A tyrosine, set in a loop between a proline and a glutamine, marked the binding site on the divalent-cation tolerance protein CutA from Gammaproteobacteria. Nearby strands presented a tryptophan and several glutamates. The binder was a helical miniprotein of 93 residues. All structures and binding effects here were computed, and only experiments could confirm them.

Target sequence: MSDSDAMTDPNAVSYSNAIVVLCTAPDEASAQNLAAQVLGEKLAACVTLLPGATSLYYWEGKLEQEYEVQLLFKSNTDHQQALLTYIKQHHPYQTPELLVLPVRDGDKDYLSWLNASLL

Starting binder: SERMEEVKARLAKRDIPEIQKFLAALNLLLRKLDSGDFTEEEVAAIFAKMKAHTKAALEKHPEAKEDTFAMNFLIRLAYRKLREARAEREANQ

This is the structural model for those sequences.
Amino acid sequence: MSDSDAMTDPNAVSYSNAIVVLCTAPDEASAQNLAAQVLGEKLAACVTLLPGATSLYYWEGKLEQEYEVQLLFKSNTDHQQALLTYIKQHHPYQTPELLVLPVRDGDKDYLSWLNASLL
Amino acid sequence: SERMEEVKARLAKRDIPEIQKFLAALNLLLRKLDSGDFTEEEVAAIFAKMKAHTKAALEKHPEAKEDTFAMNFLIRLAYRKLREARAEREANQ
């Protein structure tokens, strides 16, 4: 692919700088503790906790079921690496579920607030 | 449970100190949970040790990467056991 093709594409999708990191924790106490620590470090502007998640997966041929808390960390690309590193360091699991979802767009006032919160 | 014991037995055969330390911490945790004689602070400290040993096993023994997947699975099962132990404590109030 040449640089000229990329430069001439007026419909190229660009994302806002905001991200959401998906993560799960084994119980509400660990989720609340992790969320509070991340917020205290100003690595996320907001963390949403959704208790009552059920995770289903196969482990060595057997279906496992876990009751977990889903965390949504709202942050931005400037803080992405530090946020992931911090979560991994302080998470109860050594290899936690950590998925970064780029935010394509959002309300401009909300995105402004999010970025201001992380300065 | 049978699942936990199967994975523990497989890991016990590994001649890797960090895995053996992990298993010792796990066994201590399970004894405390079974007896009901535990505090949240004690449990949290043991989980932190288990996580630290898993990290050390991976860092010091790259050939044990699949073993650390099993260790992380055991941490998940240990949290399941903690949830059961908390529920039993509440039922006995």
């Amino acid at each position: 692919m040449s640089d000229s093709d990329a430069m001439t594409d007026p419909n190229a999708v660009s994302y806002s700088n905001a991200i959401v990191v998906l993560c799960t924790a084994p119980d509400e106490a660990s989720a609340q503790n992790l969320a509070a620590q991340v917020l205290g470090e100003k690595l996320a502007a907001c963390v949403t906790l959704l208790p009552g998640a059920t995770s289903l997966y196969y482990w060595e041929g057997k279906l496992e079921q876990e009751y977990e808390v889903q965390l949504l960390f709202k942050s931005n690309t400037d803080h992405q690496q530090a946020l992931l590193t911090y979560i991994k360091q302080h998470h109860p699991y050594q290899t936690p579920e950590l998925l970064v979802l780029p935010v394509r767009d959002g309300d401009k006032d909300y995105l402004s607030w999010l970025n201001a919160s992380l300065l | 449970s049978e699942r936990m014991e199967e994975v523990k037995a497989r890991l016990a055969k590994r001649d890797i100190p960090e895995i053996q330390k992990f298993l010792a911490a796990l066994n201590l945790l399970l004894r405390k949970l079974d007896s009901g004689d535990f505090t949240e602070e004690e449990v949290a400290a043991i989980f932190a040790k288990m996580k630290a040993h898993t990290k050390a096993a991976l860092e010091k023994h790259p050939e044990a990467k699949e073993d650390t997947f099993a260790m992380n699975f055991l941490i998940r099962l240990a949290y399941r056991k903690l949830r059961e132990a908390r529920a039993e404590r509440e039922a006995n109030q």

Binder helix 3 faced the target loop around Tyr93, helix 1 lay near target Trp59, and helix 4 reached both. Each mutant was made from and compared with the template, the best binder so far, initially the starting design.

The first mutant was Phe73→Asp/Leu82→Phe, in helix 4. Phe73 had rested against target Trp59 and Glu64, while Leu82 grazed target Asp27. Predicted affinity fell sharply, and the binder could not be placed with confidence. A carboxylate beside target Glu64 probably replaced packing with repulsion, although neither change was tested alone.

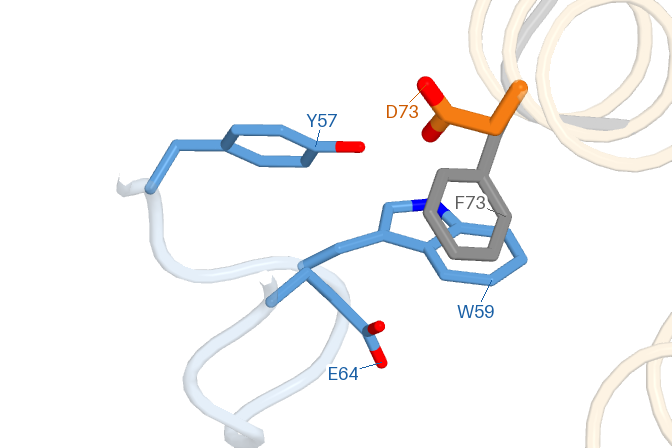
Phe73→Asp, with the old side chain gray, the new one orange, and target Tyr57, Trp59 and Glu64 blue. Only one of the repeated predictions is pictured each time, with dashes for its possible hydrogen bonds; the description keeps to bonds found in a majority of the models.

Tyr79→Met replaced a helix 4 ring that lay against target Pro26, Pro92 and Tyr93. This mutant was predicted to perform worse than the template. Methionine reached the prolines but not Tyr93, and binder Arg83 lost its contact with target Tyr67. A flexible chain apparently covered this patch less well than a flat ring.

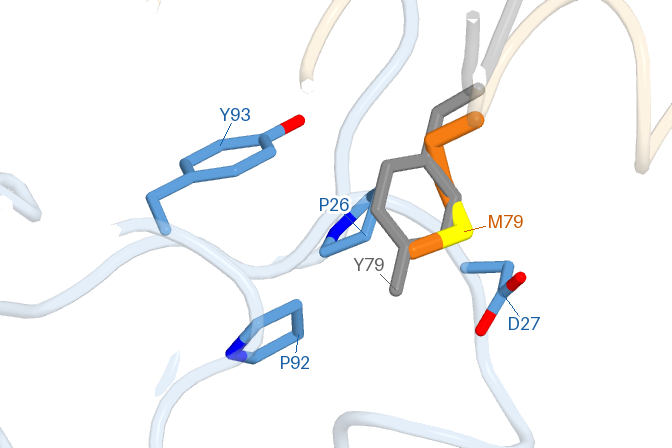
Tyr79→Met with target Pro26, Asp27, Pro92 and Tyr93.

Arg76→Ile/Arg80→Thr altered helix 4, where Arg76 had paired with target Glu68 and leaned on Tyr93, and Arg80 had paired with target Glu64 and Glu66. The combination seemed inconsequential for modelled binding. Ile76 packed against target Glu66 and Tyr93, Thr80 hydrogen-bonded to Glu66, and binder Asn72 reached target Thr95. These contacts may have offset the lost salt bridges.

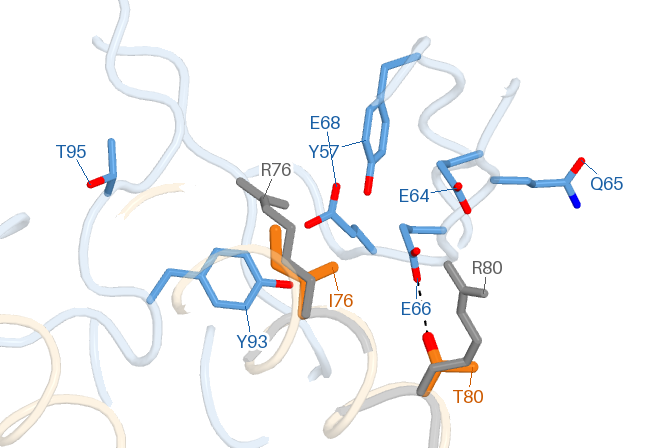
Arg76→Ile/Arg80→Thr with target Glu64, Glu66, Glu68 and Tyr93.

Next came Lys51→Ile/Asn72→Lys. From helix 3, Lys51 had hydrogen-bonded to the backbone of target Lys88, Gln89 and His91 while lying along His91, Tyr93 and Gln94. Asn72, in helix 4, had bonded to the backbone of target Gln94. Predicted affinity stayed about level. Ile51 touched target Pro92, while Lys72 lay against target Tyr93 and Gln94 and bonded to the Thr95 backbone. Binder Lys55 took up backbone bonds to target Gln89 and His91, perhaps standing in for the missing lysine.

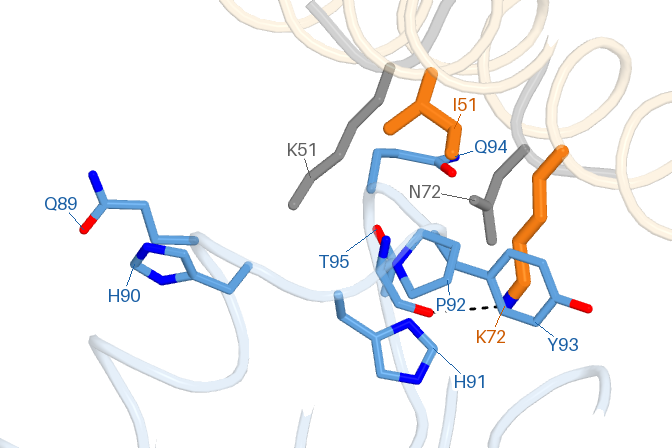
Lys51→Ile/Asn72→Lys with target residues Gln89 through Thr95.

Gln20→Arg changed a helix 2 residue with no lasting target contact. The mutant was predicted to perform on par with the template. Arginine found no partner on the target either, presumably because it sat too far away.

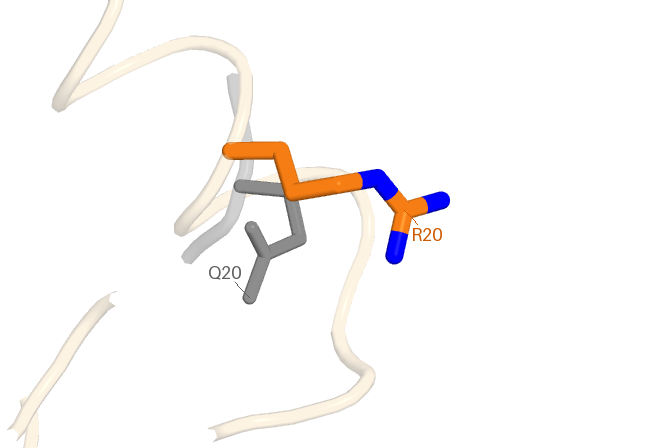
Gln20→Arg, with no target residue near enough to draw.

Arg3→Glu reversed a charge in helix 1. Arg3 had paired with target Glu64, bonded to the Trp59 backbone and rested against the similarly charged Lys62. The reversal appeared to matter little for computed binding. Glu3 lost these contacts and sat near target Glu64, so one charge repulsion may have replaced another.

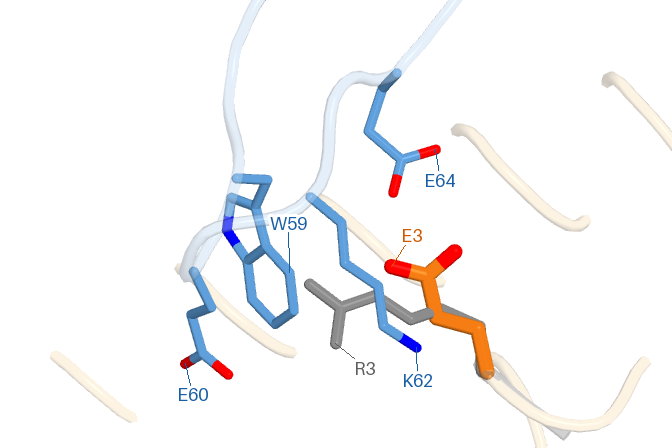
Arg3→Glu with target Trp59, Glu60, Lys62 and Glu64.

Tyr79→Val put a short, branched side chain where the ring had met target Pro26, Pro92 and Tyr93. Predicted affinity went down, and no reliable bound arrangement emerged. Valine was probably too small to span that surface.

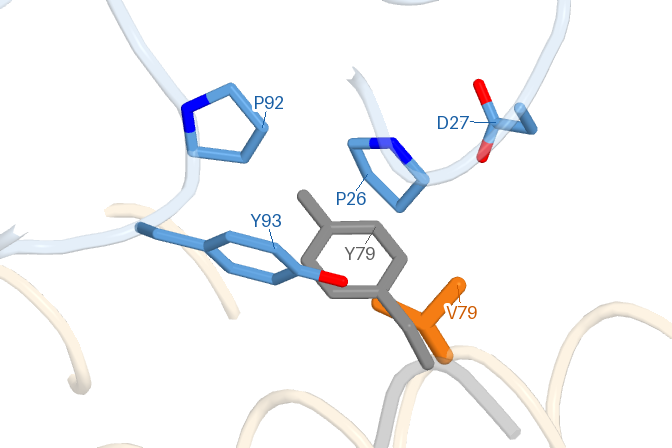
Tyr79→Val with target Pro26, Asp27, Pro92 and Tyr93.

Ile75→Thr/Tyr79→Phe removed the hydroxyl from the same ring and altered its helix 4 neighbor, which had touched target Tyr93. The mutant was predicted to outperform the template and took its place. Thr75 still touched Tyr93, and Phe79 still covered target Pro26, Pro92 and Tyr93, so the contacts did not explain the gain. A less polar ring may have suited the prolines, but either change could have been responsible.

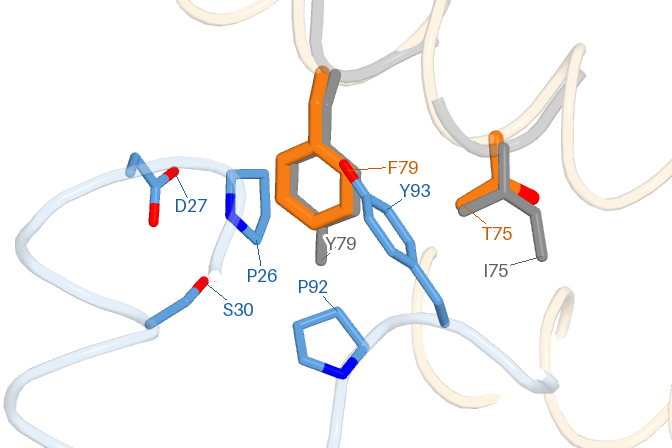
Ile75→Thr/Tyr79→Phe with target Pro26, Asp27, Ser30, Pro92 and Tyr93.

Lys55→Gln neutralized a helix 3 residue that leaned on target Gln94. It seemed to make little difference to predicted binding. Glutamine kept that packing and added a hydrogen bond to Gln94, while binder Ala70 lost touch with target Trp59. The new bond may have been worth little more than the bonds to water it replaced.

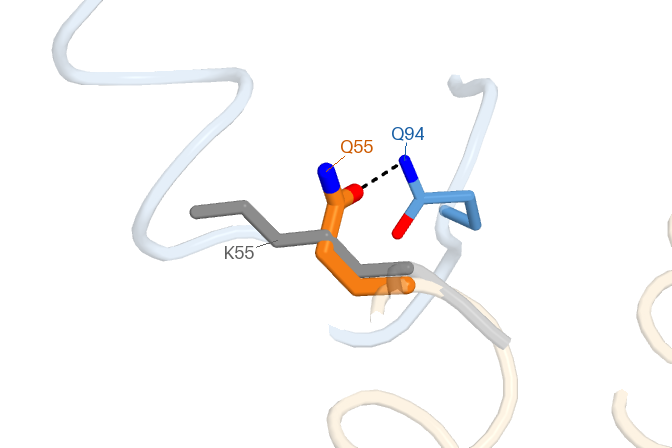
Lys55→Gln with target Gln94.

Lys51→Tyr exchanged the lysine that bonded to the backbone of target Lys88, Gln89 and His91. Computed affinity dropped. Tyrosine preserved the packing against target His91, Tyr93 and Gln94 but bonded only to Lys88. Its hydroxyl probably could not replace an ammonium group, which can donate to several carbonyls at once.

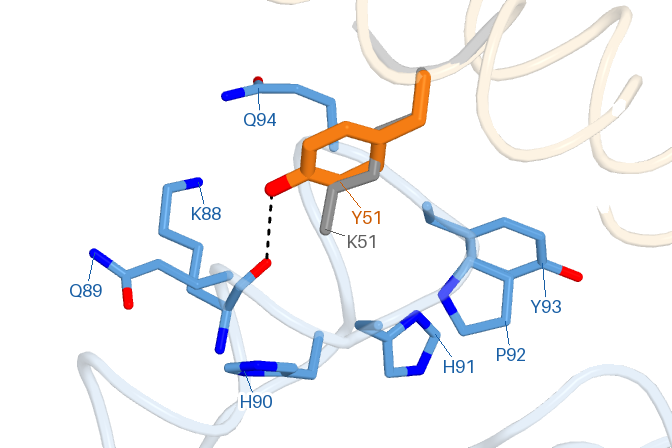
Lys51→Tyr with target residues Lys88 through Gln94.

Lys51→Thr/Arg76→Gly shortened that lysine and removed the side chain that met target Glu68 and Tyr93. The mutant was predicted to perform far worse than the template, and its position on the target was uncertain. Threonine probably fell short of the target backbone, and glycine may have both sacrificed packing and loosened helix 4.

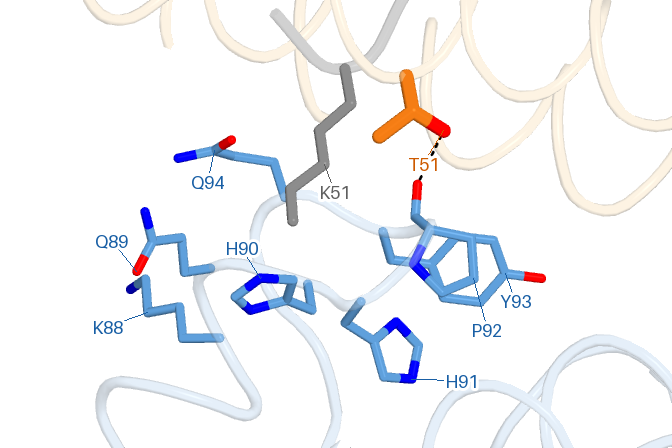
Lys51→Thr with target residues Lys88 through Gln94.

Thr75→Tyr enlarged a residue that sat against target Tyr93. This looked strongly unfavorable to predicted binding, and no dependable complex was obtained. Since isoleucine and threonine had both fitted, the likeliest cause was too little room for a ring.

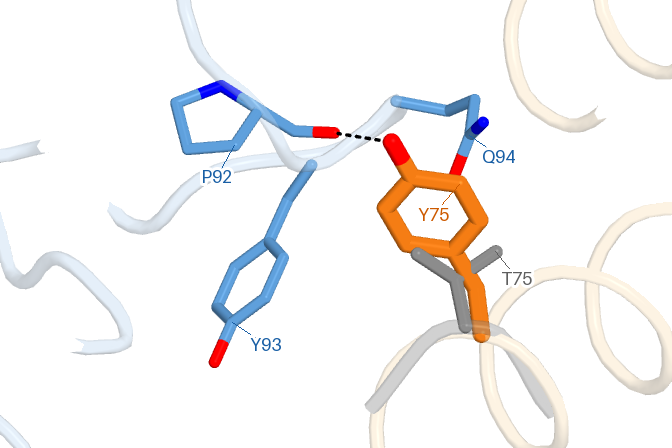
Thr75→Tyr with target Pro92, Tyr93 and Gln94.

Thr68→Val swapped a hydroxyl for a methyl at a helix 4 position without persistent target contact. Predicted affinity was essentially flat. Valine also stayed off the target, which likely left the interface undisturbed.

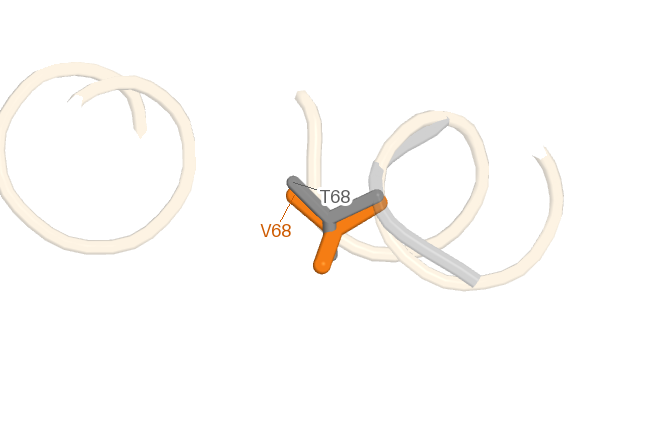
Thr68→Val, with no target residue close enough to show.

Lys51→Met/Arg86→Ala removed both the ammonium group that bonded to the target backbone and a helix 4 salt bridge to target Asp27. In the prediction, this mutant fared far worse than the template. Met51 lay against target Pro92 and Tyr93 without hydrogen bonds, and Ala86 made no stable contact. Binder Lys55 bonded to the backbone of target Gln89 but left Gln94. The lost polar contacts probably mattered, though their shares could not be separated.

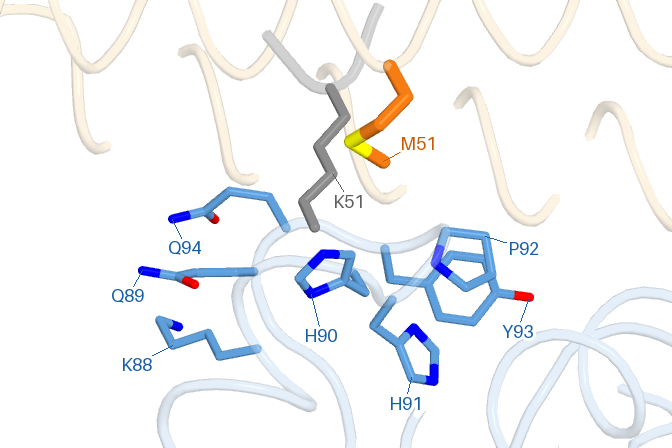
Lys51→Met with target residues Lys88 through Gln94.

Phe73→Val/Arg86→Gly replaced the ring lying on target Trp59 and Glu64, along with the arginine paired with target Asp27. The pair appeared unfavorable to modelled binding. Val73 retained only Trp59, and Gly86 had no target partner. Binder Glu6 gained a salt bridge to target Lys62 and binder Arg76 met target Glu66, apparently without making up for the losses.

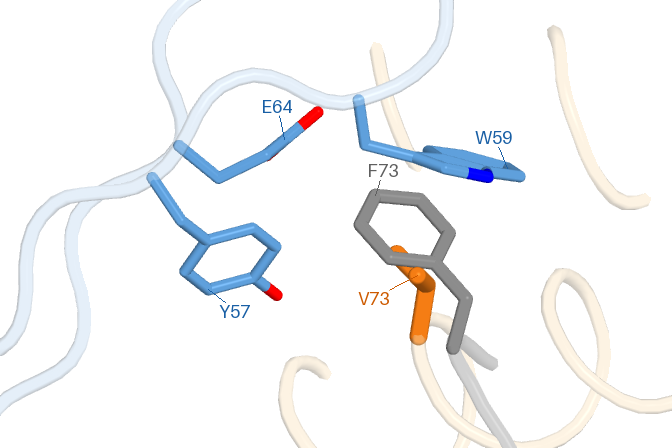
Phe73→Val with target Tyr57, Trp59 and Glu64.

Phe79→Val/Leu82→Gly changed the ring covering target Pro26, Pro92 and Tyr93 and the leucine skimming target Asp27. Predicted affinity fell steeply. Val79 only brushed Pro26 and Tyr93, and Gly82 stayed clear of the target. Binder Arg86 lost its salt bridge to target Asp27, although binder Arg76 gained one to target Glu66. The result fitted a need for a ring at position 79, with glycine perhaps also weakening the helix.

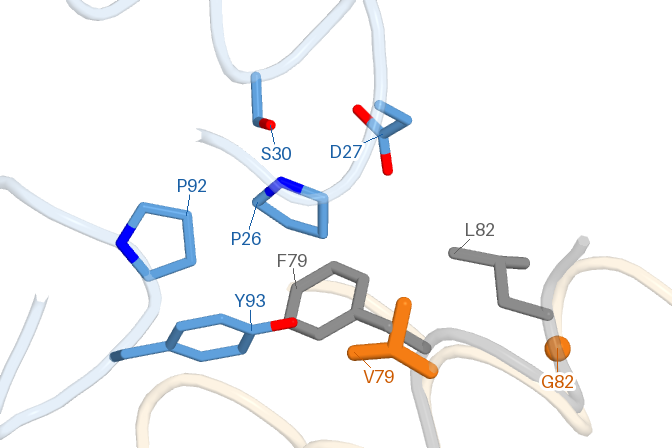
Phe79→Val/Leu82→Gly with target Pro26, Asp27, Ser30, Pro92 and Tyr93.

Arg3→Asn/Phe69→Met involved helices 1 and 4. Arg3 had paired with target Glu64 while lying beside Lys62, and Phe69 had only grazed target Trp59. The mutant was predicted to bind better and became the template. Asn3 touched Lys62 and hydrogen-bonded to Glu64, while Met69 settled against target Thr95. Binder Glu6 paired with target Lys62 and binder Asn72 reached Thr95, although binder Val7 and Ala70 left Trp59. Relief of charge repulsion, the new loop contacts, or both could have helped.

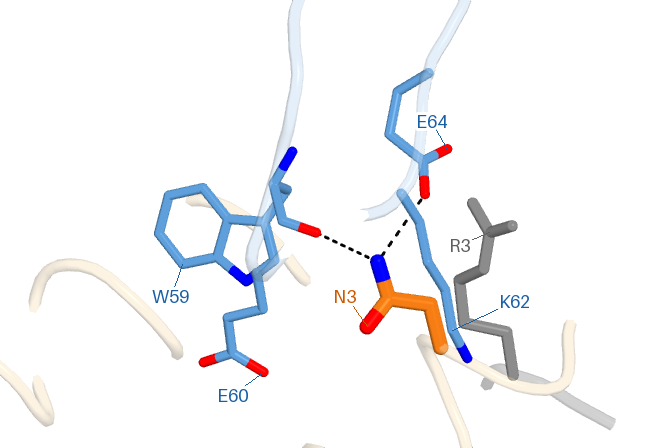
Arg3→Asn with target Trp59, Glu60, Lys62 and Glu64.

Asn72→Asp placed a charge on a residue that touched target Thr95 and bonded to the backbone of Gln94 and Thr95. The change seemed favorable to predicted binding and was carried into the template. Asp72 kept those bonds and packed against target Tyr93 and Gln94. Binder Lys51 shifted its packing from target His91 to Pro92 and gained a bond to the Tyr93 backbone. Binder Leu58 met target Gln94, while binder Arg76 lost its salt bridge to target Glu68. Aspartate, a good acceptor for backbone amides, probably seated the loop more snugly.

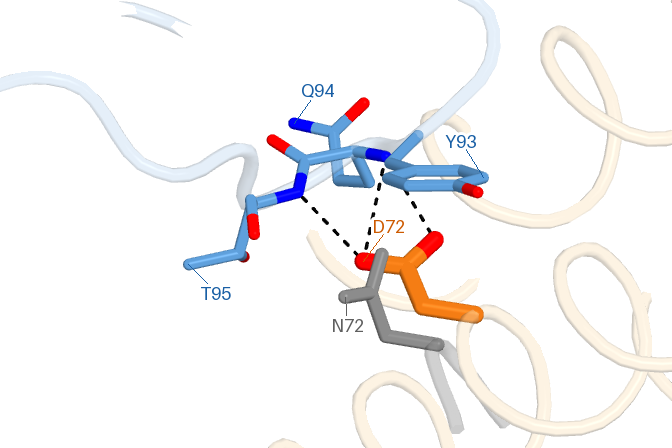
Asn72→Asp with target Tyr93, Gln94 and Thr95.

Lys55→Leu/Asp72→Tyr replaced that aspartate and the lysine resting on target Gln94. Computed affinity declined. Leu55 lost touch with the target, while Tyr72 lay along target Tyr93, Gln94 and Thr95 but bonded only to the Thr95 backbone. Binder Lys51 lost its contacts with target Pro92 and Tyr93. The ring may have displaced the loop despite new hydrogen bonds from binder Thr54, Thr75 and Arg76, but the leucine could also have contributed.

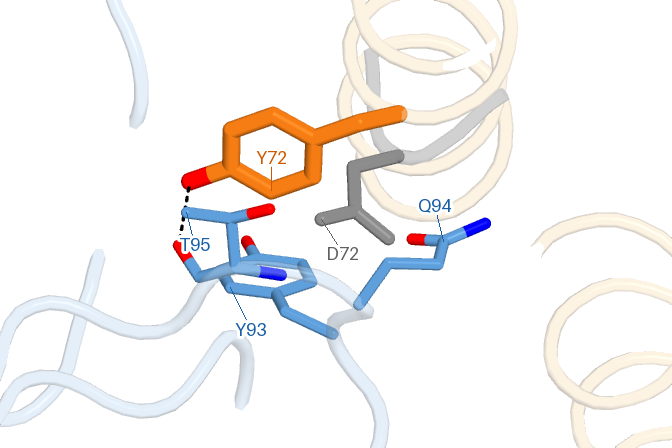
Asp72→Tyr with target Tyr93, Gln94 and Thr95.

The best design overall carried Arg3→Asn/Phe69→Met/Asn72→Asp/Ile75→Thr/Tyr79→Phe. It was predicted to bind far better than the start, with a confidently modelled interface.

Final binder: SENMEEVKARLAKRDIPEIQKFLAALNLLLRKLDSGDFTEEEVAAIFAKMKAHTKAALEKHPEAKEDTMAMDFLTRLAFRKLREARAEREANQ

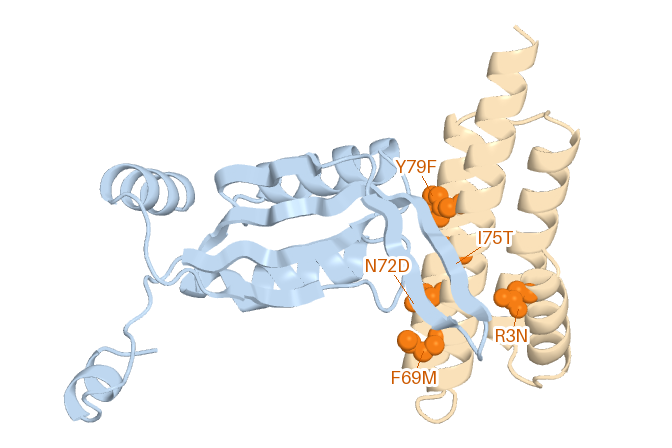
The whole final complex, with the target pale blue, the binder pale orange, and side chains that differ from the start as orange spheres.

The predictions favored a binder that closely fitted the target loop around Tyr93. That meant lysine at binder position 51 to donate hydrogen bonds to the target backbone, aspartate at 72 to accept them, a compact residue such as threonine at 75, and an aromatic ring at 79 against the target's prolines. Phenylalanine at 73 against target Trp59 and arginine at 86 beside target Asp27 also appeared worth keeping, as did asparagine at 3 with methionine at 69, although that evidence came from paired changes.

The predictions were tolerant of the changes tried at binder positions 20 and 68, of glutamine at 55, and of trading the salt bridges at 76 and 80 for other contacts. They argued against a bulky ring at 75, a small or flexible residue at 79, and removing Lys51 with no other donor to take its place. Less certainly, they also argued against an acid at 73, tyrosine at 72 and glycine within helix 4.